The site on this ferric uptake regulation protein, from an unclassified Pseudorhodoferax, posed a mixed chemical problem. Two adjacent acidic residues sat on a helix beside exposed hydrophobic side chains, flanked by largely polar loops, so a binder had to cover nonpolar surface while accommodating charge.

Target sequence: MPATIFPPRAPCTTELTQRALAMLQRSHKRPTLLRVHLLESLMALDTEKGGATVDELYIHLQQRGTPISVPSIYKVLAELVAAQAIDRHSVEQGPTVFVVRRAAHMTHLVCTGCQAVRSLEASALRKRLLAAAAAEGFEVQDMVFTLRGRCSACAAAPCRPGRRPATQAGRPAPR

Starting nanobody (VHH): DVQLVESGGGLVQPGGSLRLSCAASESISSIYEMAWYRQGPGEQRELVAVIRRNGRALYADSVKGRFTISRDNAKNMVYLLMSNLRPEDTAVYYCNRSREGPWGQGTQVTVSS

In silico complex, binder last:
């Protein structure tokens, strides 16, 4: 019988727990209750890609019966960022978004319009960069690229008519 | 960039209902997340509800089942429908797209017999 392709499903709680434990092990972090629950919530919220904000994590953790203060959430997030288990992205005047790191070397696309965050598969490009660094005698231990721009939906938004481009003359004078 | 103006607050008896409105100065259709917060007398500002661009909403336990957040991208509006109000819901209510501010003046809700 040929294999059947199943539609994608949201991960169940046991699967999220196993993934959270594996992430913590790869990052050399002990699996405390708060670390596991926060990662589980982050992965659950990241089902459509794009990560999660602190407000979303706070509510999701409360709904799971894990009451935790906002300062505690920030503390655990900072630990997980420092351990390279998750990444932090922000847009000017936008919310900070946290995403699960799925590999040691990542490329992220961040939309400056809607703040969506995606991972980009770029293994061939990363290999070339690692080789160039090695040629300089530099050992790369971690490589994360962030490409900031507008997604197709935000790029399709109409421009406001009547705006003129600024002249491209030199520096504005100081006051 | 986006100015947000809260309205719809007032004095209501326990068990009553109110609908708060948040009018945006620009399109909200591309904004990832909109939220309602509240600050009671002598309390810190707390999160009430959040809504994603796709309409998925999450609620604080204290209001779950009683409050409904919604967004109308065509009218550039975010709403908070509050039902079965209690005295502990008395607060100034704020809408925002970022918990870091800037904050508007908010709208006062007072639940008193």
């Amino acid at each position: 019988m040929p294999a059947t392709i199943f539609p994608p499903r949201a991960p169940c709680t046991t699967e999220l727990t196993q993934r959270a434990l594996a992430m913590l092990q790869r990052s050399h972090k002990r699996p405390t209750l708060l670390r596991v629950h926060l990662l589980e919530s982050l992965m659950a919220l990241d089902t459509e890609k794009g990560g999660a904000t602190v407000d979303e994590l706070y509510i999701h953790l409360q709904q799971r019966g894990t009451p935790i203060s906002v300062p505690s959430i920030y503390k655990v997030l900072a630990e997980l960022v420092a351990a390279q288990a998750i990444d932090r992205h922000s847009v000017e005047q936008g919310p900070t978004v946290f995403v699960v790191r799925r590999a040691a070397h990542m490329t992220h696309l961040v939309c400056t319009g809607c703040q969506a965050v995606r991972s980009l598969e770029a293994s061939a490009l990363r290999k070339r960069l690692l080789a160039a660094a090695a040629a300089e005698g530099f050992e790369v231990q971690d490589m994360v690229f962030t490409l900031r721009g507008r997604c197709s939906a935000c790029a399709a938004a109409p421009c406001r008519p009547g705006r003129r481009p600024a002249t491209q003359a030199g520096r504005p004078a100081p006051r | 960039d986006v100015q947000l103006v809260e309205s719809g607050g007032g004095l209501v008896q326990p068990g009553g209902s109110l609908r708060l409105s948040c009018a945006a100065s620009e399109s909200i259709s591309s904004i990832y997340e909109m939220a309602w917060y509240r600050q009671g007398p002598g309390e810190q500002r707390e999160l009430v509800a959040v809504i994603r661009r796709n309409g998925r909403a999450l609620y604080a336990d204290s209001v779950k089942g009683r409050f409904t957040i919604s967004r109308d991208n065509a009218k550039n509006m975010v709403y908070l429908l509050m039902s079965n109000l209690r005295p502990e819901d008395t607060a100034v209510y704020y809408c925002n797209r970022s918990r870091e501010g800037p904050w508007g003046q908010g709208t006062q809700v007072t639940v008193s017999s």

Residues were numbered sequentially along each chain, not by an antibody scheme. All structures and effects came from computation, and none was measured experimentally.

At the start, binder R99 and R52 formed salt bridges with target D55 and E56, respectively. Binder Y37 hydrogen-bonded to D55, while binder L47, V50 and L58 lay against target I59.

## Round 1

I31V/L58M was predicted to boost binding. In CDR2, L58 had touched only target I59, whereas methionine also reached E56 and H60. CDR1 position 31 made no lasting contact in either form, so the longer, flexible methionine was the likelier contributor, although it was not tested alone. This variant became the working design.

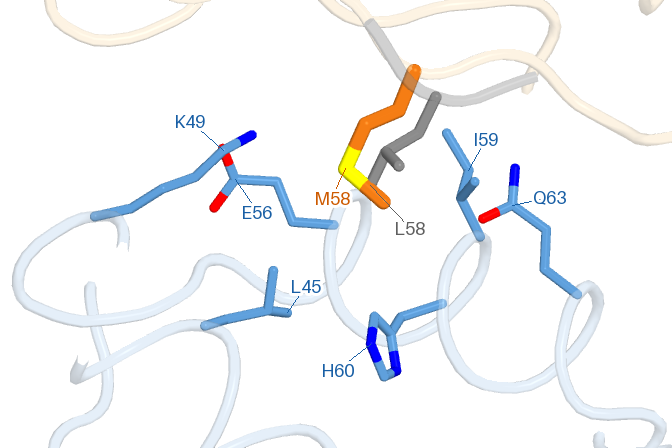
L58M near target E56, I59 and H60, with the old side chain gray, the new one orange and target residues blue. Dashes in these pictures mark polar contacts in a single prediction; the text follows the consensus of the predictions, so the two can differ.

## Round 2

With Y32Q/E100L, the modelled interface deteriorated sharply, and the edits were dropped. CDR1 residue Y32 had rested against target T53 and Q115, while CDR3 residue E100 had no steady partner. The variant could not be placed reliably, possibly because it lacked the aromatic ring.

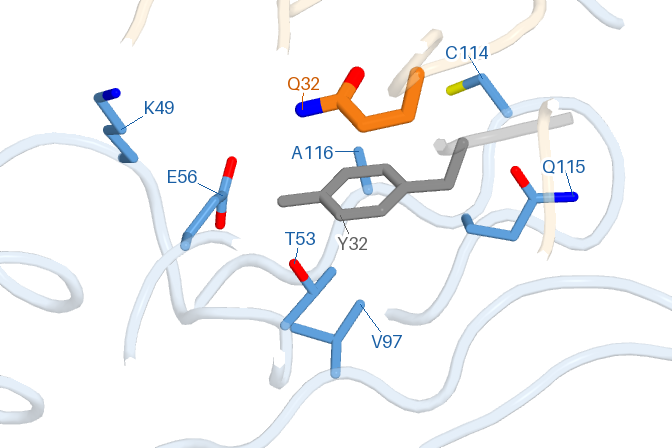
Y32Q near target T53, V97 and Q115.

## Round 3

R52W/Y59L gave a far poorer predicted binder and was discarded. In CDR2, R52 had paired with target E56 and hydrogen-bonded to the G51 backbone, while the backbone of binder Y59 bonded to target Q63. No dependable complex emerged, and the lost positive charge was one plausible cause.

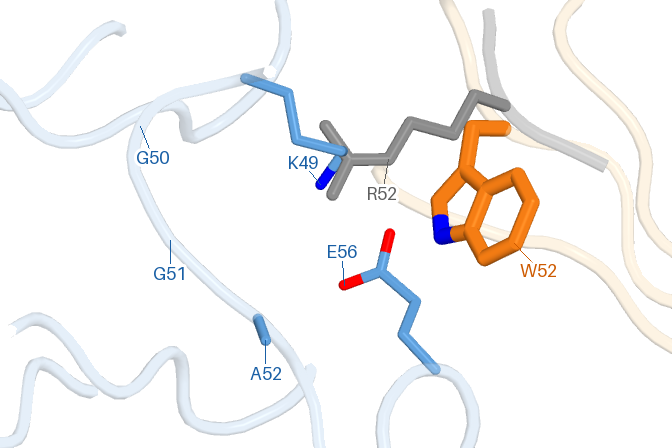
R52W near target K49, G51 and E56.

## Round 4

R53F/R99K was predicted to diminish binding greatly and was not kept. Binder R53 had touched target C114, and R99 in CDR3 had paired with target D55 while lying against V70 and Y74. The new binding mode was uncertain. Lysine retained the charge, so arginine's reach and shape may have mattered, but R53F could also have been responsible.

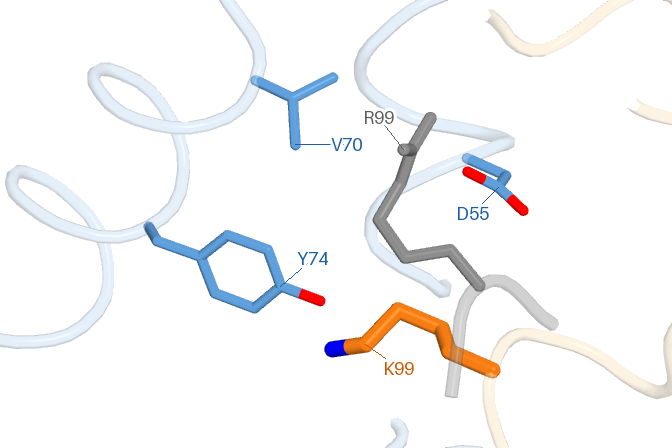
R99K, overlaid on the earlier pose, near target D55, V70 and Y74.

## Round 5

The modelled interface deteriorated severely with Y32I/R99S, leaving the working design unchanged. The edits removed both the ring against target T53 and Q115 and the charge facing D55. Either loss could explain why no convincing complex formed.

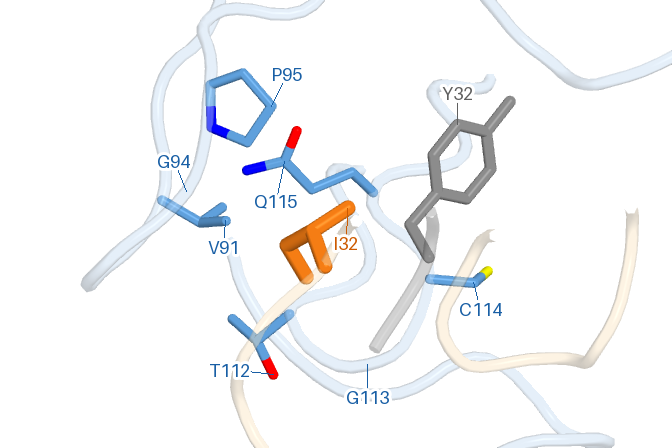
Y32I near target P95, C114 and Q115.

## Round 6

E33K/R52Y was a much poorer predicted binder and was set aside. In CDR1, E33 had hydrogen-bonded to target T53 while sitting close to the acidic D55 and E56. Lysine might have suited those charges, but R52Y simultaneously removed a salt bridge to E56, and the variant found no reliable orientation.

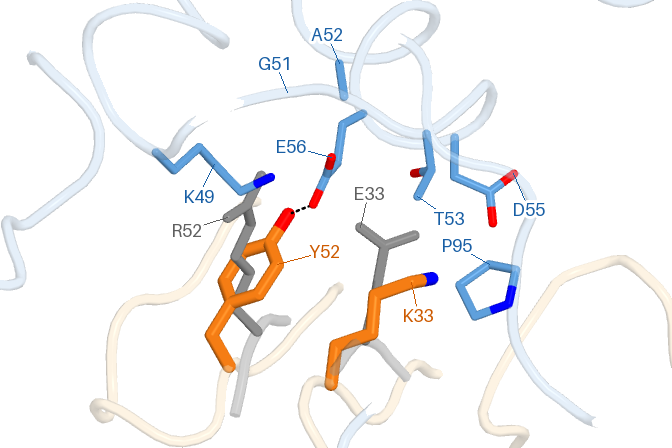
E33K/R52Y near target T53, D55 and E56.

## Round 7

S98G/E100M left predicted binding about the same and was not adopted. Neither CDR3 position had held a steady contact. Afterwards, G98 grazed target D55 and P95, and M100 met target G94. Packing was also gained elsewhere, but binder R99 lost target Y74, so the changes may have cancelled out.

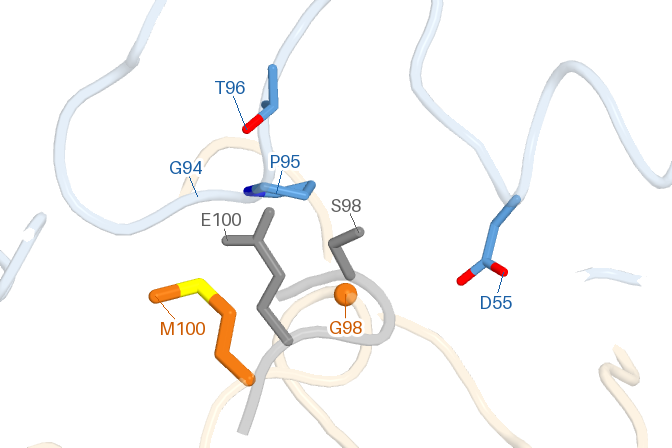
S98G/E100M near target D55, G94 and P95.

## Round 8

The modelled interface improved with S29A/G101D, and both edits entered the working design. Neither position, in CDR1 and CDR3 respectively, steadily touched the target before or after. However, binder E100 gained a hydrogen bond to target Y74, and binder M58 reached target L45, suggesting an indirect effect on loop positioning.

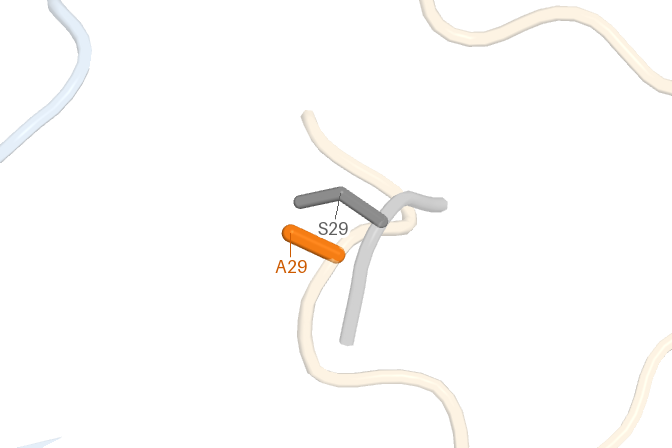
S29A, with no target residue close enough to draw.

## Round 9

Y32T/E33I was predicted to diminish binding sharply and was rejected. Y32 had contacted target T53 and Q115 and bonded to the G50 backbone, whereas threonine only brushed C114 and Q115. I33 still touched target T53 and E56 but lost the hydrogen bond to T53. The binder shifted, and its R53 left target C114. Any relief of charge repulsion apparently failed to cover these losses.

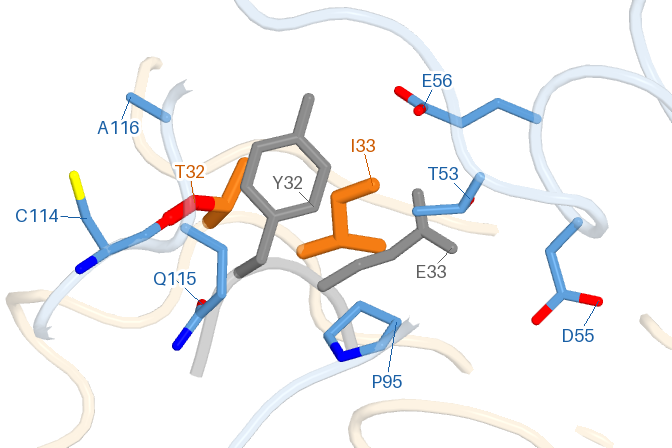
Y32T/E33I near target T53, E56 and Q115.

## Round 10

Y32F/R99S produced a far poorer predicted binder with no well-defined placement, and the working design stood. Phenylalanine kept the ring but lacked the hydroxyl that probably bonded to target G50, while serine could not form the salt bridge to target D55. Keeping an aromatic ring was thus insufficient in this combination.

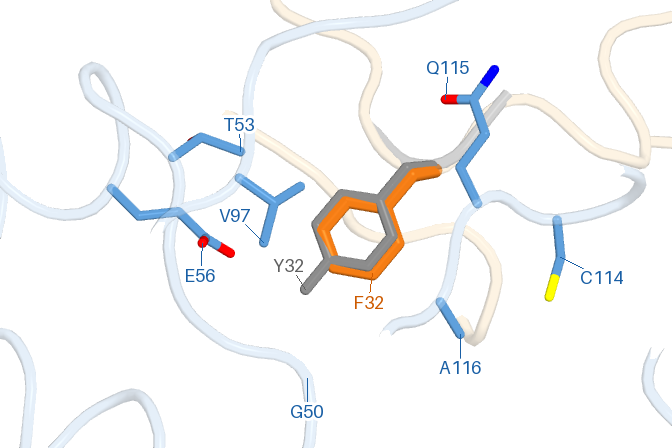
Y32F, overlaid on the earlier pose, near target G50, T53 and Q115.

## Round 11

S30D/R56Y was a better predicted binder and became the working design. CDR1 position 30 exchanged a hydrogen bond to the target G113 backbone for a salt bridge with R160. In CDR2, R56 had only skimmed target L45, whereas tyrosine lay against K49, whose backbone also gained a hydrogen bond from binder R52. Both edits plausibly suited these basic target residues, one adding a negative charge and the other removing a positive one.

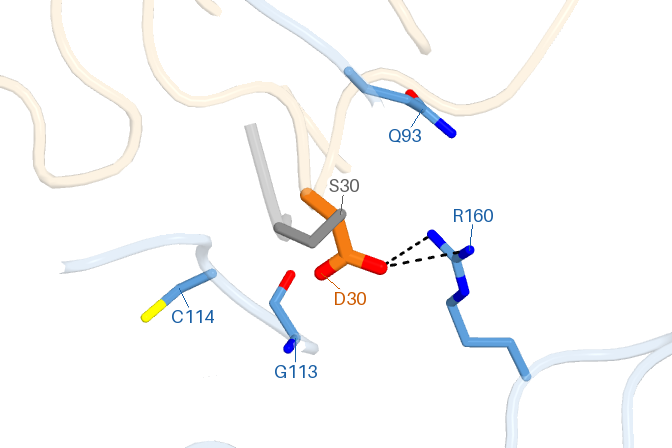
S30D near target G113 and R160.

## Round 12

With R52Y/M58E, the modelled interface deteriorated greatly, and neither edit was kept. R52 had held target E56 and the K49 and G51 backbones, while M58 had covered target E56, I59 and H60. No trustworthy complex was obtained. Removing a positive charge and adding a negative one near E56 probably worked against the acidic helix.

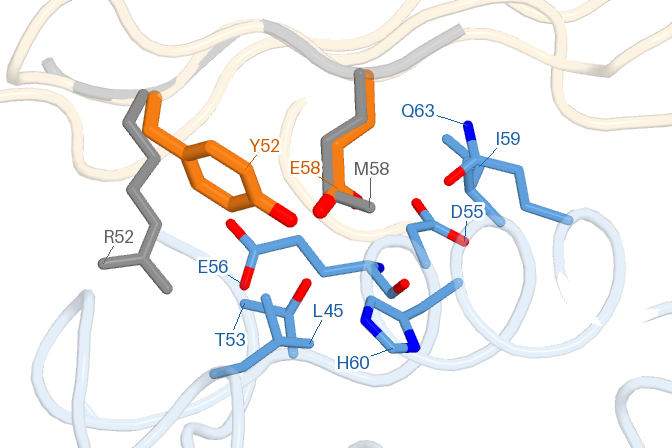
R52Y/M58E, overlaid on the earlier pose, near target E56, I59 and H60.

## Round 13

Predicted binding was essentially unchanged by D30G/R53V, so the working design remained. G30 gave up the salt bridge to target R160 and only brushed Q93 and Q115. V53 settled against target C114, which arginine had merely grazed. Either the salt bridge was dispensable or the new packing offset its loss.

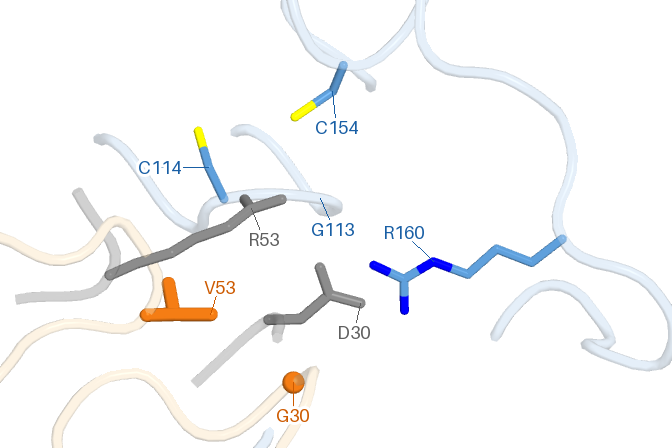
D30G/R53V near target G113, C114 and R160.

## Round 14

R52D/E100L was predicted to diminish binding severely and was discarded. D52 paired with target K49, but it lost arginine's bonds to the target backbone and faced E56 with a like charge. L100 traded the hydrogen bond to target Y74 for contact with G94 and P95, and the binder moved. The charge reversal was a likely contributor, though not an isolated one.

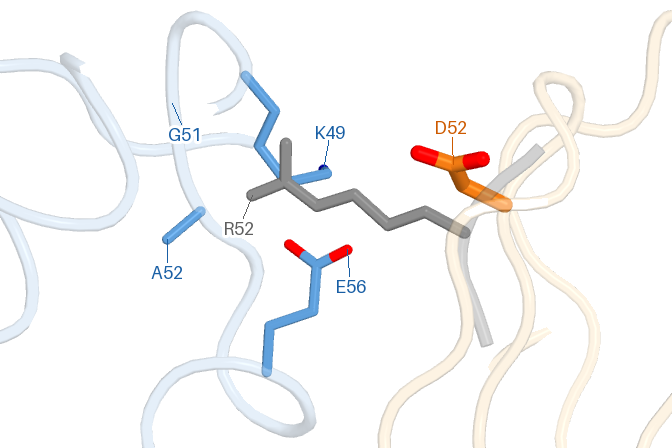
R52D near target K49, G51 and E56.

## Round 15

The modelled interface held roughly steady with A29Y/A35G, which was not carried forward. These CDR1 alanines had made only glancing contact with target R160 and D55, respectively, and their replacements had no steady partners. Binder R53 gained hydrogen bonds to target T112 and Q115, perhaps balanced by binder V50 leaving target I59.

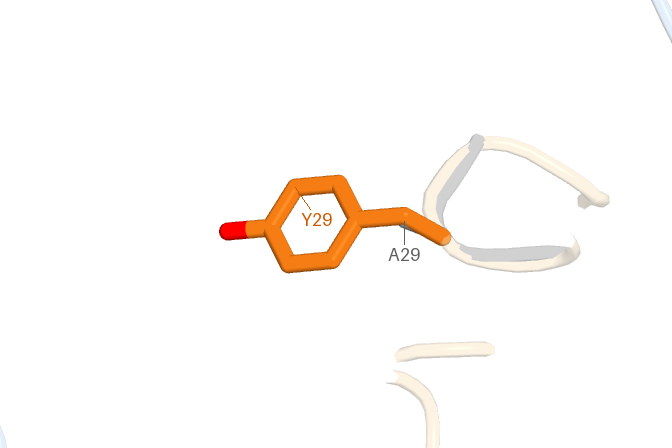
A29Y, with the old binder overlaid on the new pose and no target residue close enough to draw.

## Round 16

E33Q/R52G gave a poorer predicted binder and was dropped. Q33 kept the hydrogen bond to target T53, added one to D55 and removed a like charge. G52, however, retained none of arginine's contacts, and binder V50 lost target D55 and I59. These losses appeared to outweigh any benefit of glutamine.

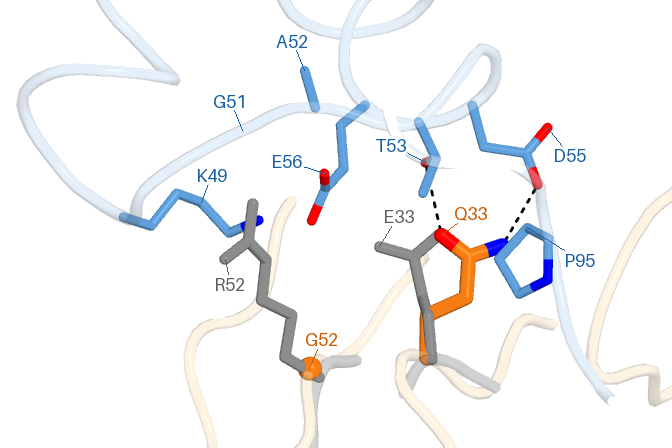
E33Q/R52G near target T53, D55 and E56.

## Round 17

M58Y/R97Q made the modelled interface deteriorate sharply and was rejected. M58 had covered target E56, I59 and H60, while R97 in CDR3 had lightly touched target Q93, G94 and P95. A rigid ring may have fitted poorly at position 58, but without a reliable structure the cause remained open.

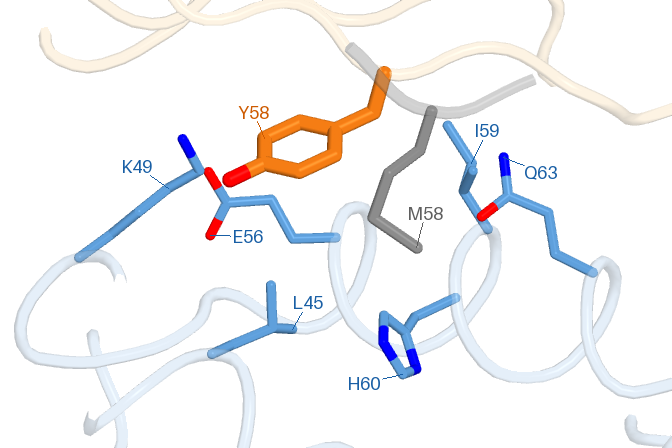
M58Y near target E56, I59 and H60.

## The resulting design

The best design was the one from round 11, carrying S29A/S30D/I31V/R56Y/L58M/G101D. It was a far better predicted binder than the start, with an interface modelled at moderate confidence.

Final sequence: DVQLVESGGGLVQPGGSLRLSCAASESIADVYEMAWYRQGPGEQRELVAVIRRNGYAMYADSVKGRFTISRDNAKNMVYLLMSNLRPEDTAVYYCNRSREDPWGQGTQVTVSS

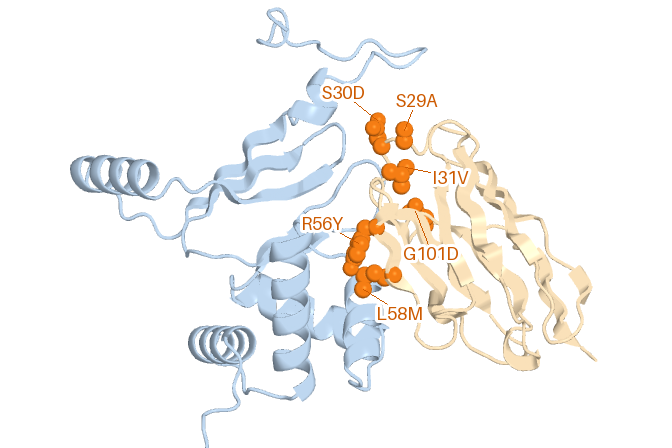
The final complex, with the target pale blue, the binder pale orange and side chains differing from the start as orange spheres.

The predictions favored arginines at binder positions 52 and 99, facing target E56 and D55, together with tyrosine at 32 and a hydrogen-bonding side chain at 33, both beside target T53. Every variant altering these positions fared worse, although each carried two edits. Binder Y37, L47 and V50 also contacted the acidic helix but were never varied.

Around this core, the predictions favored a flexible hydrophobic residue at binder position 58 over target I59, and tyrosine at 56 against target K49 combined with aspartate at 30 near target R160, though that salt bridge appeared replaceable. Binder positions 29, 35, 53, 98 and 100 each tolerated at least one substitution. The changes to avoid, as modelled, were replacing either core arginine or Y32, placing an acid at 52 or 58 near target E56, and possibly putting a bulky ring at 58.